User: How can a binder grip a helix whose small nonpolar side chains lie among charged lysines and glutamates? My target is a DUF1330 domain-containing protein from Gammaproteobacteria, and the starting design is an 86-residue minibinder.

Target: MAAYLLAVCEVTNRTEELKEYQVKSAELIAKYGGKYVIRGPSAENIEGDGLQGKFVVLSKWQSIDDVHAFVNGDEYQNNVKHLRDGTGNYHIAIYEGA

Starting binder: GEISERDKEPLRALVGIARSYSPETAVDTFFGLEPFIASKEEFALFYRHFKALMLKELSPEKQRELYAAMRERYPKEFEKVERKNQ

Here is the predicted structure of the unmutated complex.
């Protein structure tokens, strides 16, 4: 079953560490089998303002187990996640789909 | 212009992603950095250094895959950074 990792990102404090986070998280996502399918702001907001000024990162994975290995693993949790501390407001969820 | 010392490590990591994992992920990550870089001019400089490093360190096959991914996934952005690099 394909799994999807969605992050809705509002960056409020651009730091040098946030640049490092972008690259190191991408490296881990690739290592754990994730592939980006959406990255960036909305092309058009149709209804509501919940996504205005924010960007979306959506990655596709072969299984939810692969997403869990990345997101709950020591490499991300201990070495990478802290690089985005204090940089913004992030809402992150896992979806399963077709 | 010269890229900052702080930006050299992200460039090496991008080339490493392309070499070891995925040219598509490296390209997505590169263009995904633009909002975190202070200006379009600085982003074009960042591209110039990325291009130089990929030409130096990646096989011709990986280079072609990177360029193909840039053209297919980010055609407008790629055209912009190529124009400013020329």

Expert: It has to cover nonpolar surface while leaving charged groups with water or a partner. Here the binder does so mainly with its first two helices. All structures and outcomes I describe are computed, not measured, and real binding may differ.

User: What does Ala13Ile do in the binder's first helix?

Expert: It is predicted to be strongly advantageous, and this candidate becomes the reference for comparison. Ala13 meets only target Val23, whereas isoleucine also reaches Lys24 and Glu27. The larger, branched side chain probably covers the carbon stems of those charged residues.

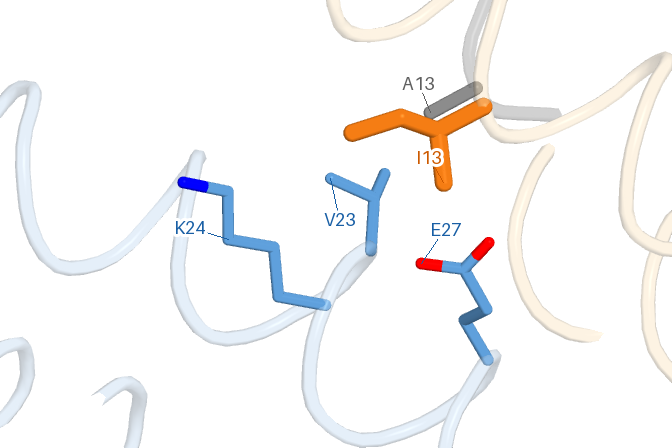
Ala13Ile beside target Val23, Lys24 and Glu27, with the old side chain gray, the new one orange and target residues blue. Dashes in these pictures mark polar contacts in a single prediction; the discussion ignores those that don't recur across predictions.

User: What about adding Asp7Trp + Thr29Asp?

Expert: Predicted binding is greatly reduced, so neither change is kept. In the reference, binder Asp7 forms a salt bridge with target Lys19, while Thr29, in the second helix, rests against target Val23 and Ala26 and hydrogen-bonds to Arg39. The candidate cannot be placed reliably, leaving its contacts unknown and the blame unassigned.

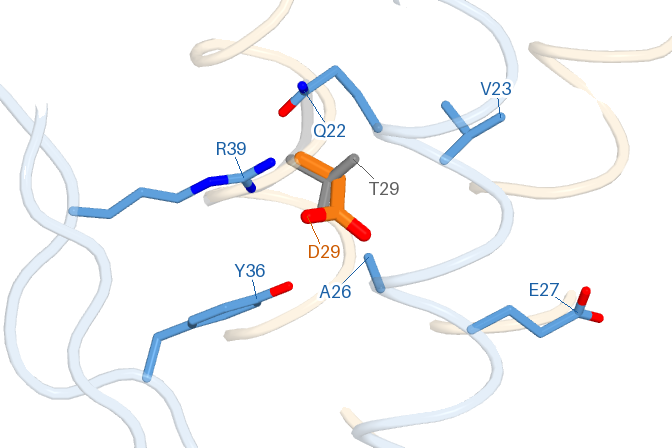
Thr29Asp laid onto the reference pose, with target Gln22, Val23, Ala26, Glu27, Tyr36 and Arg39.

User: And Ile13Gln + Tyr21Val, both in the first helix?

Expert: This is a much poorer predicted binder, and the reference stands. Gln13 keeps target Val23 but loses Lys24 and Glu27. Val21 keeps target Ala30 but loses the tyrosine's contact with Lys31. Both changes cover less of the target helix, so either could be responsible.

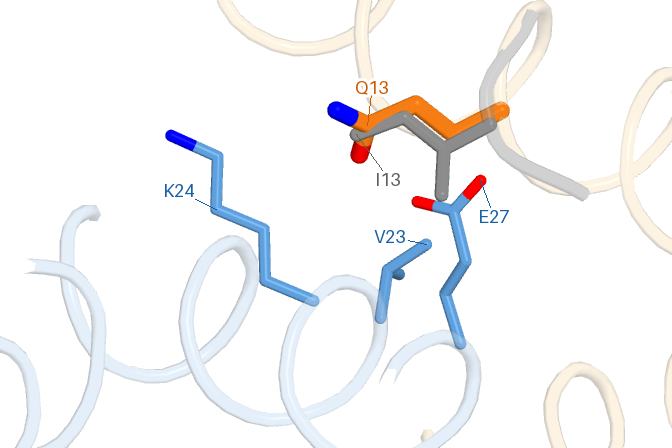
Ile13Gln with target Val23, Lys24 and Glu27.

User: How does Tyr21Ser fare by itself?

Expert: It is predicted to be severely damaging and is dropped. The tyrosine lies against target Ala30 and Lys31, while serine only grazes Ala30. Binder Thr25 also loses target Ala26 and Ala30, suggesting that the ring helps seat this end of the interface.

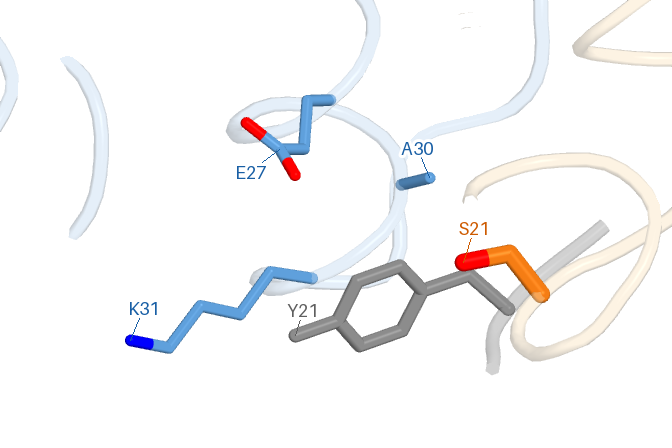
Tyr21Ser with target Glu27, Ala30 and Lys31.

User: What happens with Thr29Tyr?

Expert: The candidate is far less likely to bind, by the model, so threonine stays. No dependable arrangement of the complex emerges. A rigid ring may not fit where threonine sits against target Val23 and Ala26 and bonds to Arg39, but that is an inference.

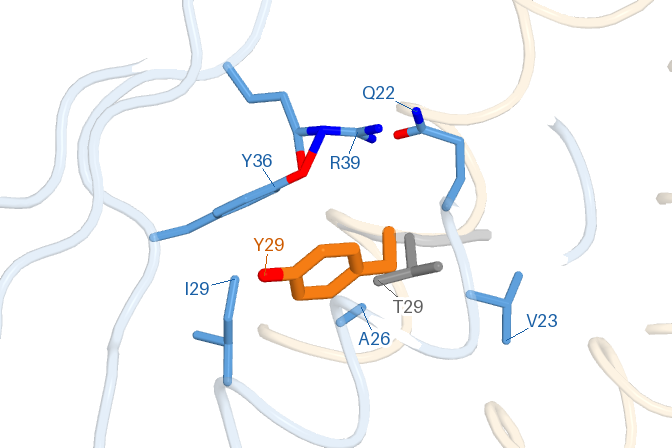
Thr29Tyr with target Gln22, Val23, Ala26, Tyr36 and Arg39.

User: And Ile17Phe + Tyr21Asp?

Expert: The predicted effect is strongly negative, and the pair is discarded. In the reference, first-helix Ile17 covers target Ala26 and Glu27, next to Tyr21 on target Ala30 and Lys31. Now the binder shifts, neither new residue holds a consistent contact, and binder Thr25 loses target Ala26, Ala30 and Tyr36. The effects of added bulk and added charge cannot be separated here.

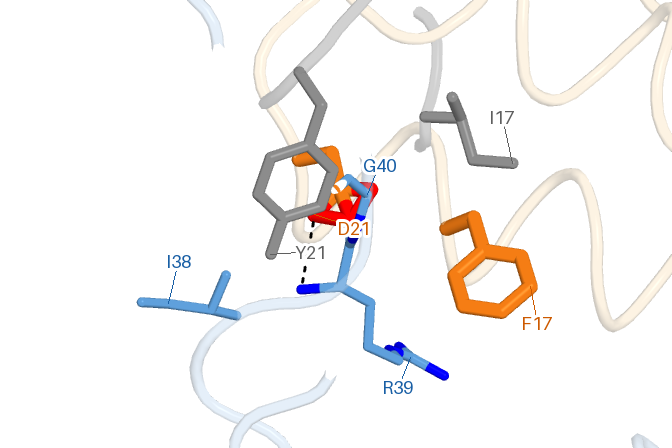
Ile17Phe + Tyr21Asp, with the old binder laid onto the new pose, near target Ile38, Arg39 and Gly40.

User: What does Thr29Glu do?

Expert: It is predicted to be tolerated, without displacing the reference. Glutamate gives up target Val23 but keeps Ala26, hydrogen-bonds to Gln22 and Tyr36, and forms a salt bridge with Arg39. Its flexible chain may find polar partners where a tyrosine cannot fit. Those gains may be offset as binder Thr25 loses target Ala26 and Ala30.

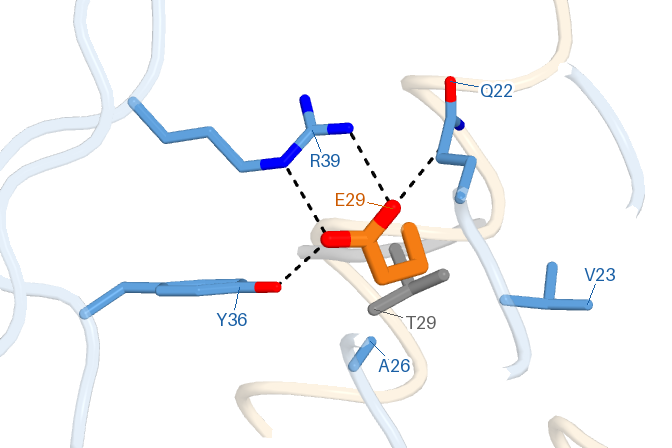
Thr29Glu with target Gln22, Val23, Ala26, Tyr36 and Arg39.

User: What about Pro10Tyr, in the first helix?

Expert: Predicted binding is greatly improved, making this the new reference, with Ile13 retained. Proline touches only target Val23. Tyrosine extends across Lys19, Glu20 and Val23 and hydrogen-bonds to Glu16, while binder Arg6 gains a salt bridge with target Glu20. A broad ring with a polar tip plausibly suits this charged surface, and removing proline may also steady the helix.

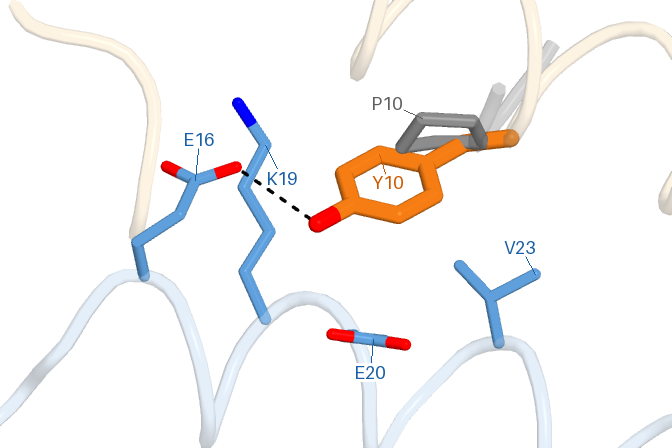
Pro10Tyr with target Glu16, Lys19, Glu20 and Val23.

User: How does Tyr10Met compare?

Expert: It gives a poorer predicted binder, so tyrosine remains. Methionine still meets target Lys19 and Val23, but lacks the Glu16 hydrogen bond and the Glu20 contact. The slimmer side chain probably covers this patch less fully.

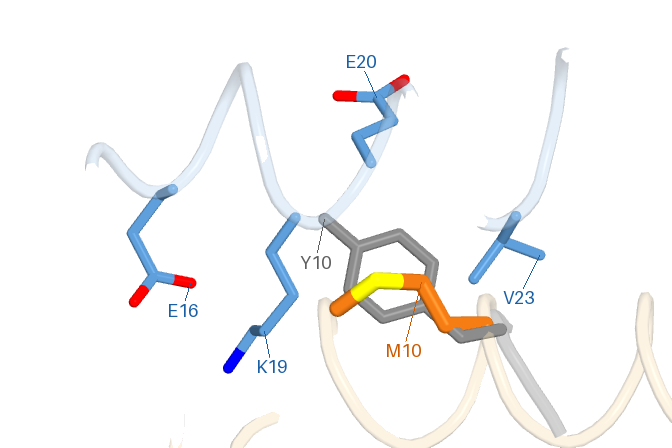
Tyr10Met with target Glu16, Lys19, Glu20 and Val23.

User: And Tyr10Leu + Ser22Asn?

Expert: Predicted binding is essentially unchanged, and the reference holds. Leu10 loses the hydrogen bond to target Glu16 but still covers Lys19, Glu20 and Val23. In a binder loop, Ser22 brushes target Lys35, and asparagine adds only a faint touch on Ala30. Set beside methionine, this hints that covering Glu20 matters more than the hydrogen bond, though leucine is not tested alone.

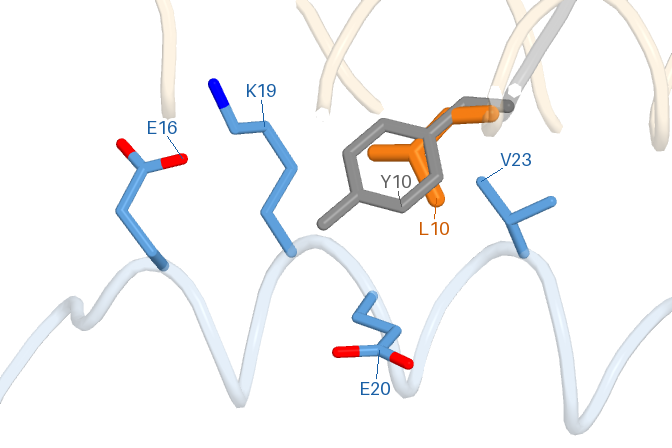
Tyr10Leu with target Glu16, Lys19, Glu20 and Val23.

User: What comes of Tyr10Arg + Phe36Trp?

Expert: The predicted effect is negative, and neither is carried forward. Arg10 forms salt bridges with target Glu16 and Glu20, but brings its positive charge close to Lys19, and binder Arg6 loses its own bridge to Glu16. In the second helix, Trp36 meets target Arg14, Leu18, Lys19 and Gln22, just as phenylalanine does. Charge repulsion or the larger ring could each contribute.

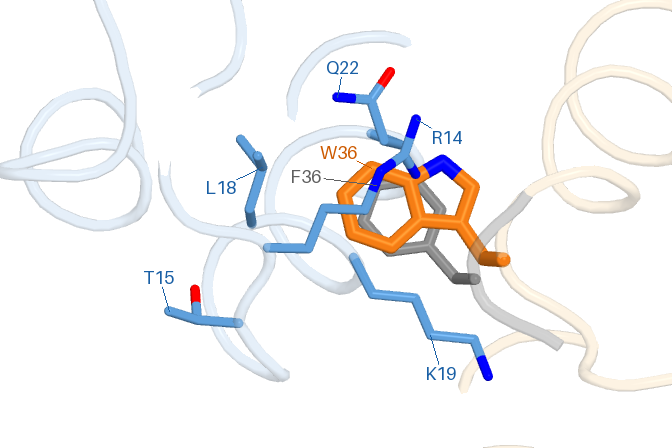
Phe36Trp with target Arg14, Thr15, Leu18, Lys19 and Gln22.

User: What about Phe36Val alone?

Expert: It is predicted to be damaging, so phenylalanine is retained. Valine keeps target Lys19 but loses Arg14, Leu18 and Gln22. Being nonpolar seems insufficient here without the reach to span that patch.

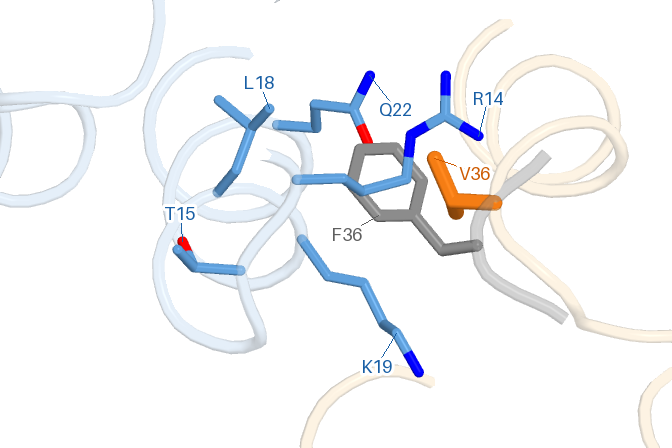
Phe36Val with target Arg14, Thr15, Leu18, Lys19 and Gln22.

User: How does Tyr21Ile fare?

Expert: This candidate is less likely to bind, by the model, and is set aside. Isoleucine contacts target Ala30 but not Lys31, and binder Ile17 loses target Ala26. Like valine and serine, it appears too short to lie along the lysine as tyrosine does.

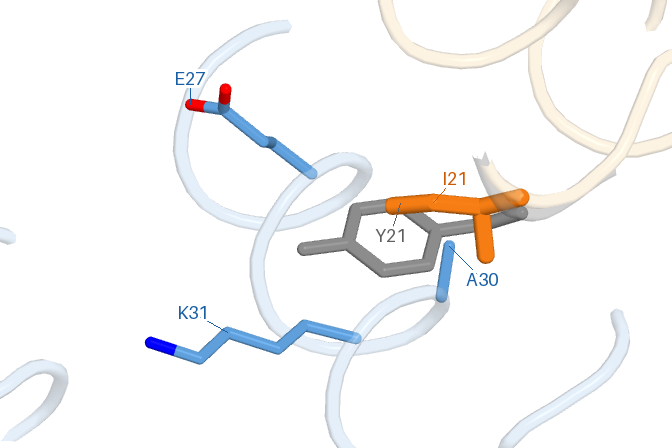
Tyr21Ile with target Glu27, Ala30 and Lys31.

User: And Ser20Lys + Ile37Phe?

Expert: The predicted effect is positive, and both changes join the reference. In a binder loop, Phe37 settles against target Lys19, which isoleucine only skims. In the first helix, Lys20 lightly touches target Glu27, where serine has no lasting contact. Binder Pro35 also gains target Arg14, while binder Thr29 loses its bond to target Arg39. Ring packing and charge attraction may both help, but neither change is isolated.

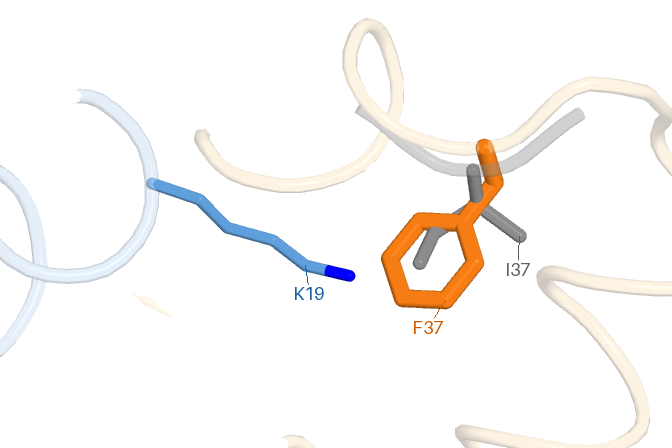
Ile37Phe with target Lys19.

User: What does Arg6His do in the first helix?

Expert: The predicted effect is neutral, so arginine stays. Histidine still leans on target Glu16 but lacks the salt bridges to Glu16 and Glu20. Those bridges may be worth little, as is common where water competes for the charges.

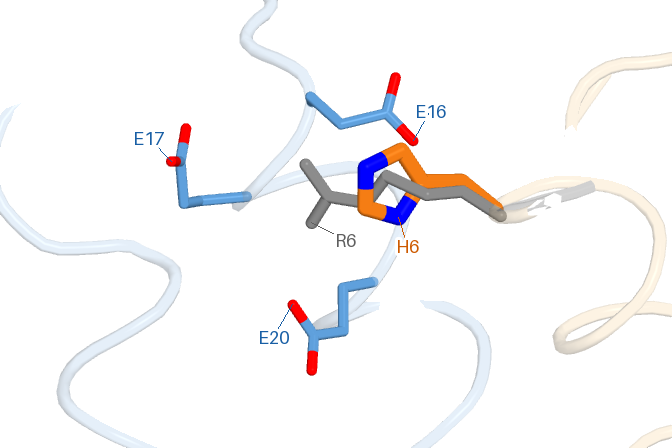
Arg6His with target Glu16, Glu17 and Glu20.

User: And Lys20His?

Expert: It is predicted to be tolerated, and the reference keeps lysine. The faint contact with target Glu27 disappears at no evident cost. That points toward Phe37 as the main source of the earlier paired gain, without proving it.

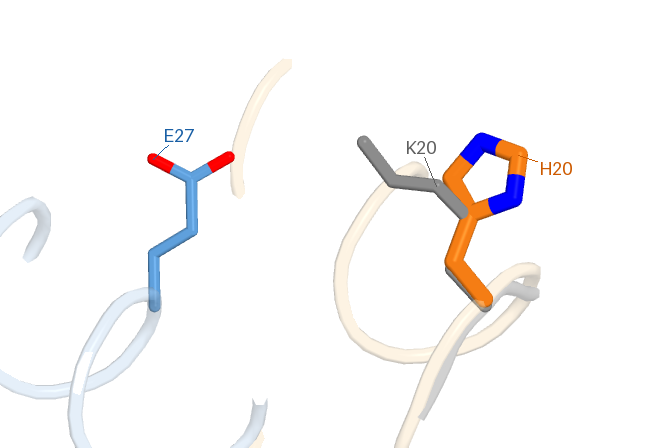
Lys20His with target Glu27.

User: What about Tyr21Asp on its own?

Expert: Predicted binding is reduced, and the change is not adopted. Aspartate touches target Ala30 but loses Lys31, and binder Thr25 loses target Ala30. Despite its opposite charge, aspartate forms no salt bridge with the lysine, so nothing there seems to replace the ring's coverage.

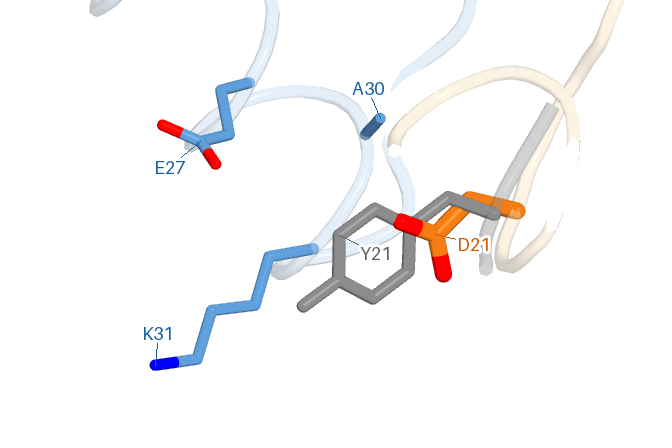
Tyr21Asp with target Glu27, Ala30 and Lys31.

User: How does Thr25Leu fare in the second helix?

Expert: Predicted binding is about the same, leaving the reference in place. Leucine keeps target Ala26 and Tyr36 but not Ala30. Binder Asp28 and Arg73 lose their contacts with target Tyr36, while binder Thr29 loses target Ala26 and regains its bond to Arg39. The contacts do not clearly explain why these losses cost so little.

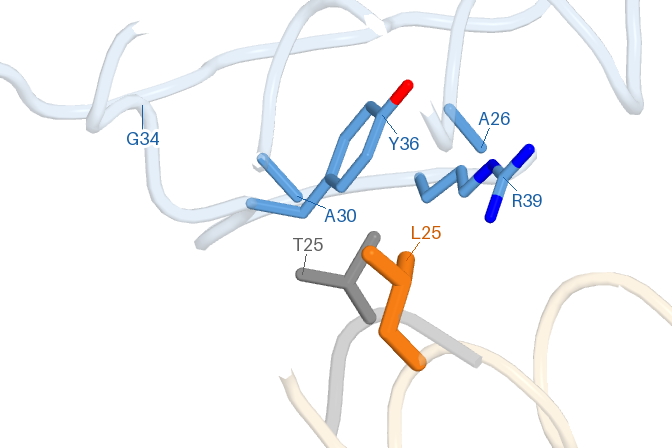
Thr25Leu with target Ala26, Ala30, Gly34, Tyr36 and Arg39.

User: Which candidate ranks highest overall?

Expert: The one carrying Pro10Tyr + Ala13Ile + Ser20Lys + Ile37Phe. It is a far better predicted binder than the start, and its interface is modelled with confidence.

Its sequence: GEISERDKEYLRILVGIARKYSPETAVDTFFGLEPFFASKEEFALFYRHFKALMLKELSPEKQRELYAAMRERYPKEFEKVERKNQ

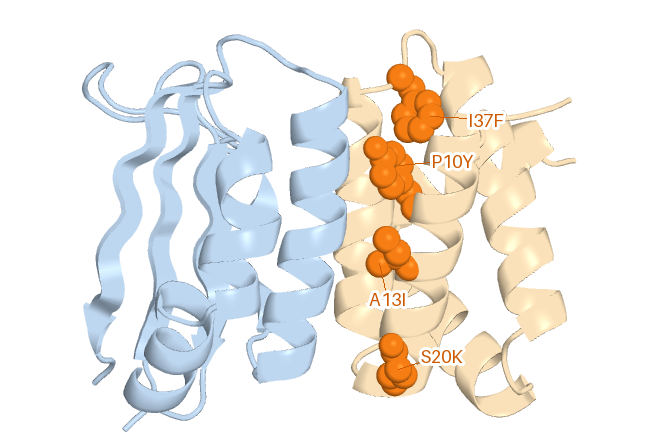
The whole final complex, with the target pale blue, the binder pale orange and side chains that differ from the start as orange spheres.

User: So what does this target want from a binder?

Expert: The predictions favor side chains that cover the target helix around Val23, Ala26 and Ala30 and extend over the stems of neighboring charged residues. On the binder, that means isoleucine at 13, tyrosine at 21, and tyrosine or possibly leucine at 10. They also favor phenylalanine at 36, spanning target Arg14, Leu18, Lys19 and Gln22, and probably another at 37 against target Lys19.

Binder Ile17 sits within this interface, though it is never varied alone. Binder position 29 accepts threonine or glutamate, position 25 accepts threonine or leucine, and positions 6 and 20 tolerate histidine.

The predictions argue against shrinking binder residues 13, 21 or 36, placing proline or methionine at 10, or putting tyrosine at 29. They also give little reason to trade close packing for salt bridges, even on so charged a surface.